Biochemist: The target is a type III secretion system chaperone from Hyphomicrobiales, with this sequence: MTDLEFLTSLIAEVGTRDDDIAGVLRTSPNSWLVRFADVDVEIEHQASRDRLVFASVIGPTLAGNREAVLEALLCYGFLWRQTGGMRMALTEPGGDVLQLFDLEAARIDLATLTNVVVNMADNTRNWRVFLAAAADAGSIAAPAQAPAVDSMIRI

The starting minibinder is: SNFEVSFDLNFEGLSKEEFLDKLNDTVTHVLTIRYKYPKAGEKIPEEDRQKLLEIIDKALEEIKKKEEKVPEAKIYAFYFKVLKSGLERM

The two are predicted to dock like this:
Amino acid sequence: MTDLEFLTSLIAEVGTRDDDIAGVLRTSPNSWLVRFADVDVEIEHQASRDRLVFASVIGPTLAGNREAVLEALLCYGFLWRQTGGMRMALTEPGGDVLQLFDLEAARIDLATLTNVVVNMADNTRNWRVFLAAAADAGSIAAPAQAPAVDSMIRI
Amino acid sequence: SNFEVSFDLNFEGLSKEEFLDKLNDTVTHVLTIRYKYPKAGEKIPEEDRQKLLEIIDKALEEIKKKEEKVPEAKIYAFYFKVLKSGLERM
């Protein structure tokens, strides 16, 4: 089981590795917030499996083209090999889009932790751009012919 | 600078996974450049807009060539079409 005081020290050190990070806060005994000017990346340690879970808020889906936006988000989940395990979820029906990532806490190092946090912040910004573009795009249909599921799941 | 992914968009000789990785890198680079102008309706310099459209059109062309063999690429086509439509409405 990874020590929470070790994690606190390591996450605080992330704040010194990137000029875009405005601060690091411990929000509970097992959770932290890495604050950029425009993105917050939340980190939580889950003791039951010794994992770190990372989350950031993309934003609401209530803008125009909601159906196409939801399809784009679901399709992103299918690309898990390309995203390295980064994925999107709604927090609740009609809720905000949340970006999620997770990894084992055992033997976590500063470089990995910094890369995950910075990459999540960048991807949050990119998805916000995409949502804005989708809202401006007018009527954009989902893919006209979705691949058959069994033909898409092969390795 | 407002520099796009270079026109080193050579898609020849790629495995299925390498092709998808390259499409992922391409859409990411388009979004990263687009992020410089993040607000809806914010004007992008015409030179950058045209470069982004060229990158998108090349990616869409390559997807169309391979869509029978790599049907997952249609997801990236969907993303590129959304981005293209937004750029054309500017």

Structural biologist: All structures and outcomes here are computed predictions, with no binding measured.

Biochemist: Which way does affinity move with the binder mutation T28N?

Structural biologist: Upward, in the prediction, making this variant the running best. On helix 1, threonine only grazes target N126, while asparagine lightly touches both N123 and N126. An amide plausibly suits those polar neighbours, though such faint contacts explain little.

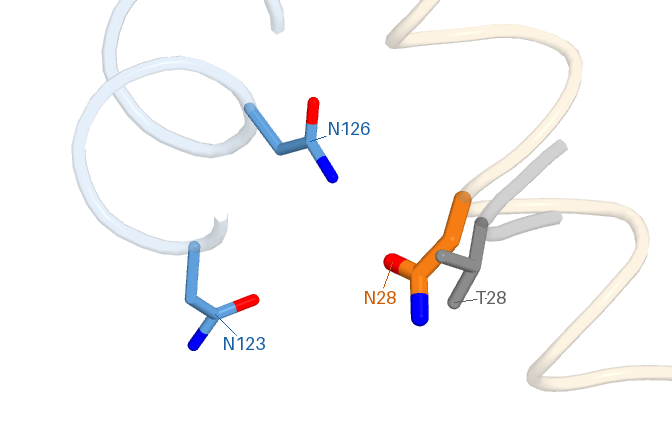
T28N near target N123 and N126, with the old side chain gray, the new one orange and target residues blue. Only one of the repeated predictions is pictured each time, with dashes for its possible hydrogen bonds; only those that persist from model to model count as bonds in the text.

Biochemist: What verdict would you give L31I with G86W?

Structural biologist: Unfavourable; predicted binding falls sharply. On helix 1, L31 rests against target N126, V129 and F130, and isoleucine loses F130. On helix 3, tryptophan leans on target A133, which glycine only brushed. Losing the aromatic contact may hurt, but either mutation could be responsible.

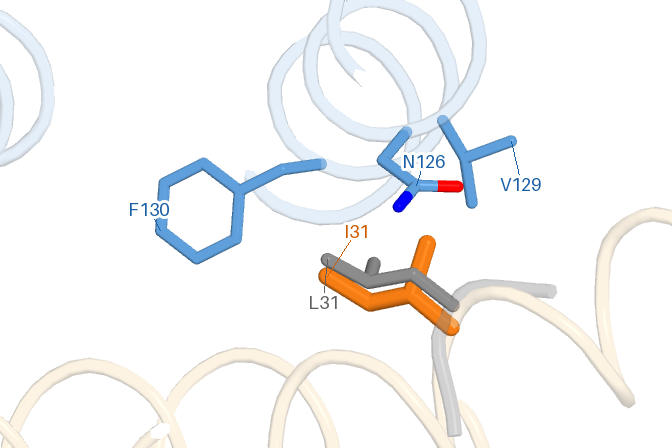
L31I beside target N126, V129 and F130.

Biochemist: How would you categorise N28Q with Y79I?

Structural biologist: Affinity-reducing, as modelled. Glutamine gains hydrogen bonds to target N123 and N126. On helix 3, however, isoleucine keeps only target W127 and F130, giving up tyrosine's packing against A72 and its hydrogen bonds to the target backbone at A72 and Y76. Those losses may outweigh the gains.

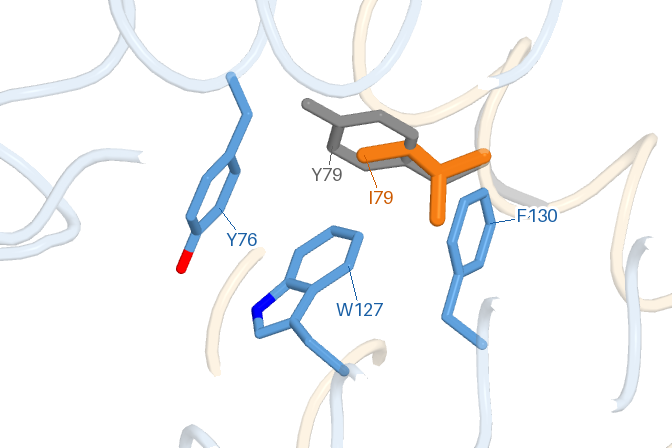
Y79I near target Y76, W127 and F130, with the old binder laid onto the new pose.

Biochemist: Would you expect L31V to destabilise the complex?

Structural biologist: Yes, the predicted loss is large. Valine still meets target N126 and V129 but misses F130, and binder L83 loses F130 too. This mutation stands alone, so position 31 clearly matters. I infer that leucine's length and shape fit this hydrophobic patch better than a short side chain branching near the backbone.

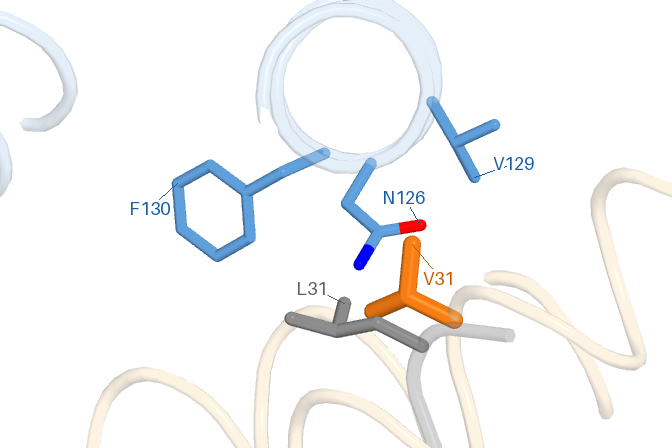
L31V beside target N126, V129 and F130.

Biochemist: Where does affinity go with P38E and R89K?

Structural biologist: Far upward, by the prediction, and both join the running best. On helix 1, position 38 swaps a glancing contact with target A132 for one with V129. On helix 3, lysine retains arginine's hydrogen bond to the target D136 backbone but stops packing against A137. Binder T32 also gains a hydrogen bond to target N126. Removing proline might let the helix settle differently, but neither mutation can be credited separately.

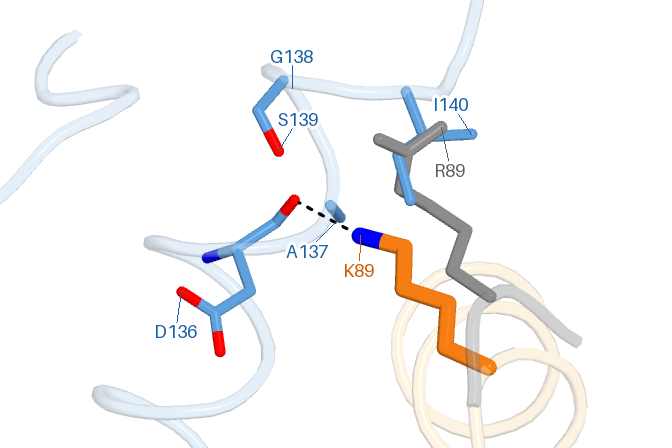
R89K with target D136, A137, G138, S139 and I140.

Biochemist: What is your verdict on Y79S with K81I?

Structural biologist: Unfavourable; computed binding goes down. Serine hydrogen-bonds to target Y76 but loses tyrosine's packing against A72, W127 and F130. Position 81, also on helix 3, has no lasting target contact before or after. The likelier cause is that serine is too small to fill the ring's space.

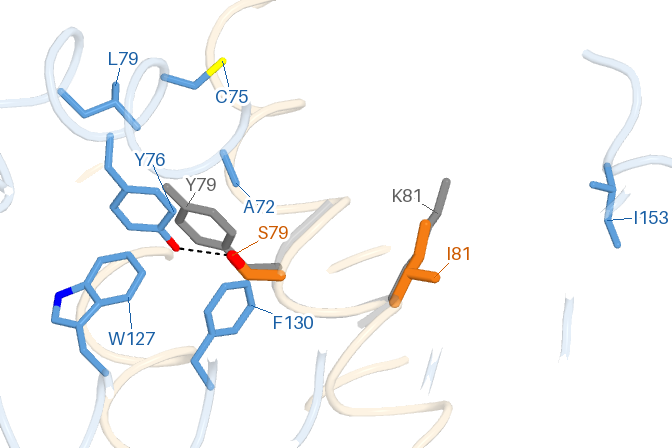
Y79S and K81I with target residues including A72, Y76, W127 and F130.

Biochemist: Is E17D affinity-enhancing, affinity-reducing or affinity-neutral?

Structural biologist: Affinity-neutral in the model, so E17 stays. This helix 1 glutamate hydrogen-bonds to target Q82, which the shorter aspartate hardly reaches. The bond may be dispensable because binder D21 and N24 also engage Q82, or offset by a new contact between binder L31 and target W127.

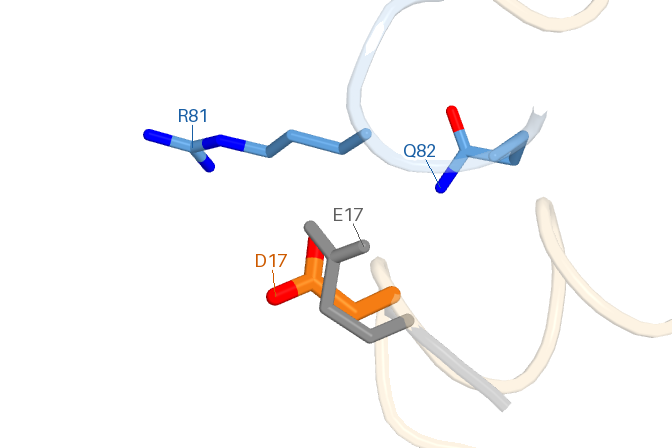
E17D near target R81 and Q82.

Biochemist: Would K64R destabilise the complex?

Structural biologist: No, predicted stability stays about the same, and K64 remains. Neither lysine nor arginine makes steady target contact from this helix 2 position, and both are positively charged, so the interface presumably notices little.

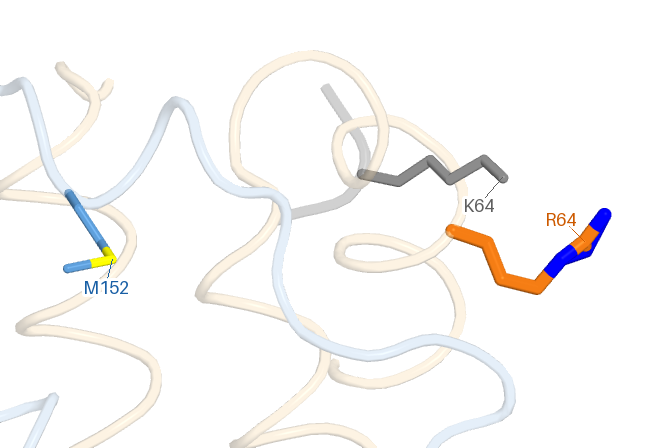
K64R with target M152.

Biochemist: In which direction do N28L and K81W move affinity?

Structural biologist: Downward, as computed. Leucine skims target N123, N126 and W127, just as asparagine now does. Tryptophan gives the previously unengaged position 81 a contact with target P143. The contacts don't explain the decline, although a nonpolar side chain between target amides could be a poor match.

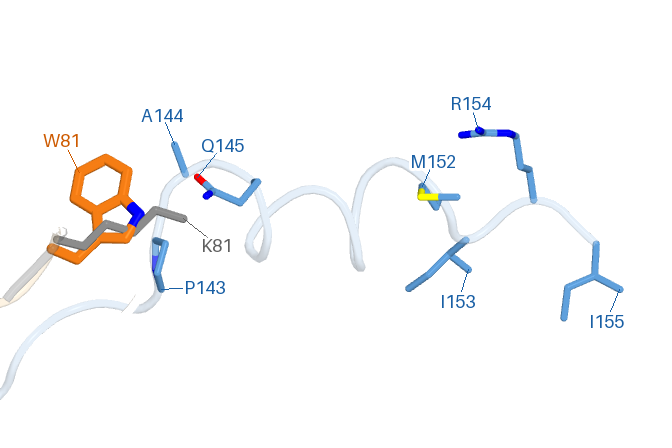
K81W with target P143 to Q145 and M152 to I155.

Biochemist: How do you judge L31H with Y79F?

Structural biologist: Strongly unfavourable for predicted binding. Histidine keeps leucine's contacts with target N126, V129 and F130, but puts a polar ring on a largely hydrophobic patch. Phenylalanine preserves the packing at 79 and adds some against target Y76, yet without the hydroxyl it loses the hydrogen bonds to the target backbone. Either change in chemistry could be costly despite the retained packing.

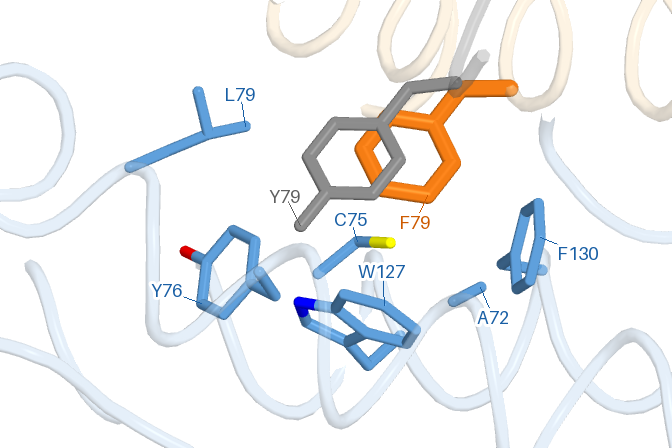
Y79F among target A72, C75, Y76, L79, W127 and F130.

Biochemist: Which category does the binder mutation F78Y fall into?

Structural biologist: Affinity-neutral, by prediction, so it is not kept. On helix 3, phenylalanine lies against target A68 and A72, whereas tyrosine meets A72 and P143. That looks like an even trade, with no hydrogen bond to the target from the added hydroxyl.

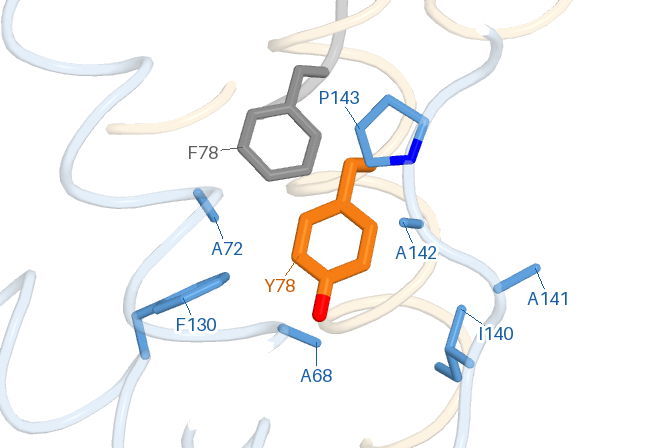
F78Y with target residues including A68, A72, F130 and P143.

Biochemist: Do you expect L60V with K89H to destabilise the complex?

Structural biologist: No, modelled stability is roughly level, and the running best stands. Position 60, on helix 2, has no persistent target contact either way. Histidine exchanges lysine's hydrogen bond to the target D136 backbone for packing against G138, suggesting that bond is replaceable. Meanwhile, binder R34 picks up target A133 as binder V82 lets it go.

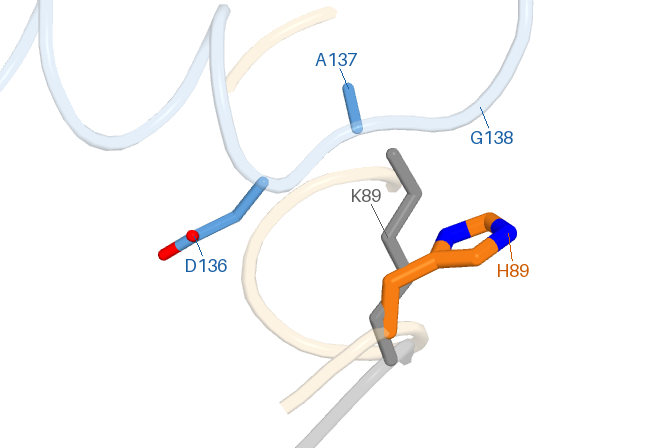
K89H near target D136, A137 and G138, with the old binder laid onto the new pose.

Biochemist: Which way does affinity go with F78M and G86Y?

Structural biologist: Upward, in the model, and both enter the running best. Methionine keeps target A72 and trades A68 for C75. Tyrosine settles against target A133 and D136, where glycine had no steady contact, and binder Y79 adds packing against target Y76. A flexible chain at 78 and more surface at 86 may both improve the fit, but their shares are unknown. Bulk at 86 is no guarantee, given the earlier variant with tryptophan.

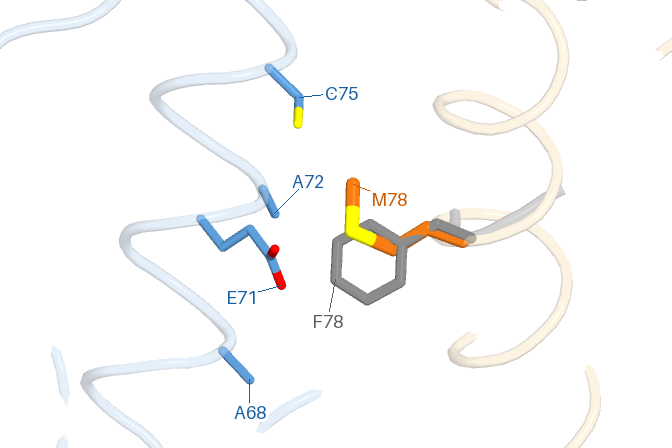
F78M beside target A68, E71, A72 and C75.

Biochemist: What verdict does D21N get?

Structural biologist: Neutral; predicted binding is flat, so D21 stays. Aspartate and asparagine both hydrogen-bond to target Q82 from helix 1. Glutamine is uncharged, so its partner apparently needs no charge either.

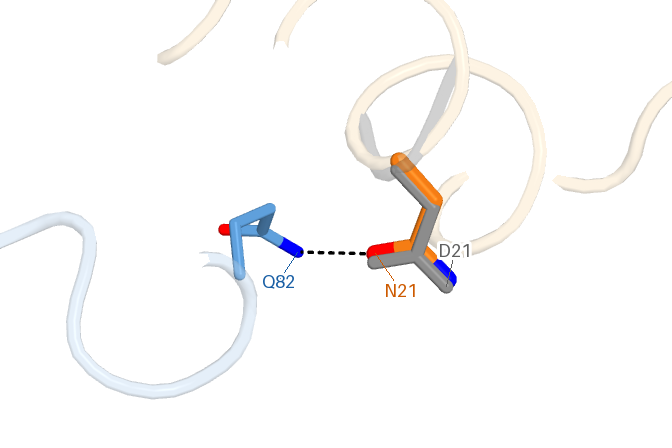
D21N beside target Q82.

Biochemist: How would you classify E17K with L31H?

Structural biologist: Affinity-reducing, as predicted. Lysine loses the hydrogen bond to target Q82, while histidine gains one to N126 but leaves F130. The pose shifts: binder K39 forms a salt bridge with target D20, while binder T32 and Y35 lose their hydrogen bonds to target N126 and D38, respectively. This fits a preference for leucine at 31, though the charge reversal at 17 may contribute.

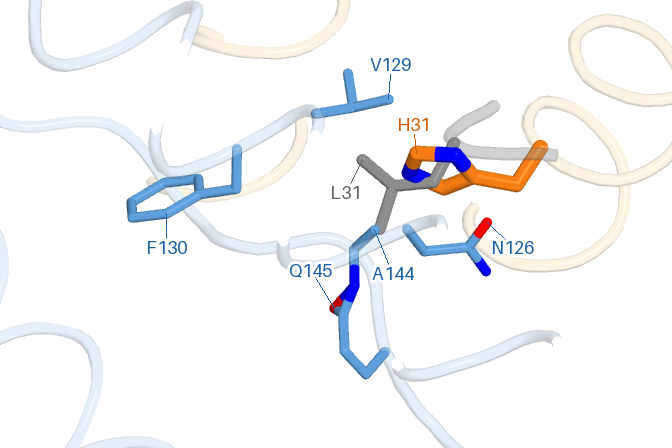
L31H with target N126, V129, F130, A144 and Q145.

Biochemist: Would you expect S85V with K89P to destabilise the complex?

Structural biologist: Yes, the complex is predicted to weaken. Neither serine nor valine at 85 holds a target contact, and proline loses lysine's now faint touch on target D136 and A137. Such small changes explain little. Proline lacks a backbone amide hydrogen and valine favours helices poorly, so the end of helix 3 may be disturbed.

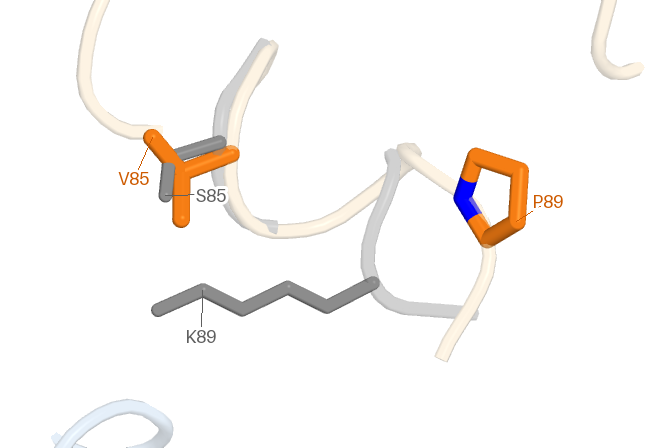
K89P and S85V, with the old binder laid onto the new pose and no target residue close enough to draw.

Biochemist: Which design is best overall?

Structural biologist: The one carrying T28N, P38E, F78M, G86Y and R89K. It is predicted to bind far better than the start, with a confidently modelled interface. Its sequence is: SNFEVSFDLNFEGLSKEEFLDKLNDTVNHVLTIRYKYEKAGEKIPEEDRQKLLEIIDKALEEIKKKEEKVPEAKIYAMYFKVLKSYLEKM

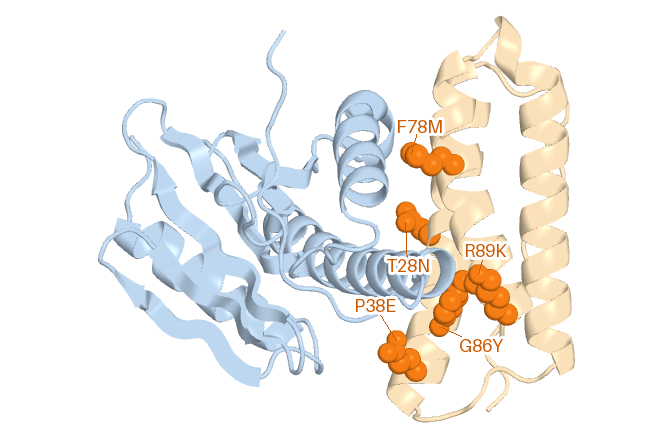
The whole final complex, with the target pale blue, the binder pale orange and side chains that differ from the start as orange spheres.

Biochemist: What does this target want from a binder?

Structural biologist: The predictions favour a hydrophobic centre around target F130, covered by binder L31, Y79, V82 and L83. Leucine at 31 has the most direct support. Tyrosine at 79 combines ring packing with hydrogen bonds to the target backbone, and every variant replacing it fares worse, though always alongside another mutation. Nearby, binder E72, I75 and Y76 cover the patch formed by target C75, F78 and L79.

Around that centre, the favoured design has polar partners: binder E17, D21 and N24 for target Q82, binder N28 and T32 near target N126, and binder Y35 for target D38 and R125. The predictions also favour methionine at 78 with tyrosine at 86, and glutamate at 38 with lysine at 89, each supported only as a pair. Conservative mutations at 17, 21 and 64 change little.

They argue against beta-branched or polar residues at 31, against removing the ring or hydroxyl at 79 and, more tentatively, against proline at 89.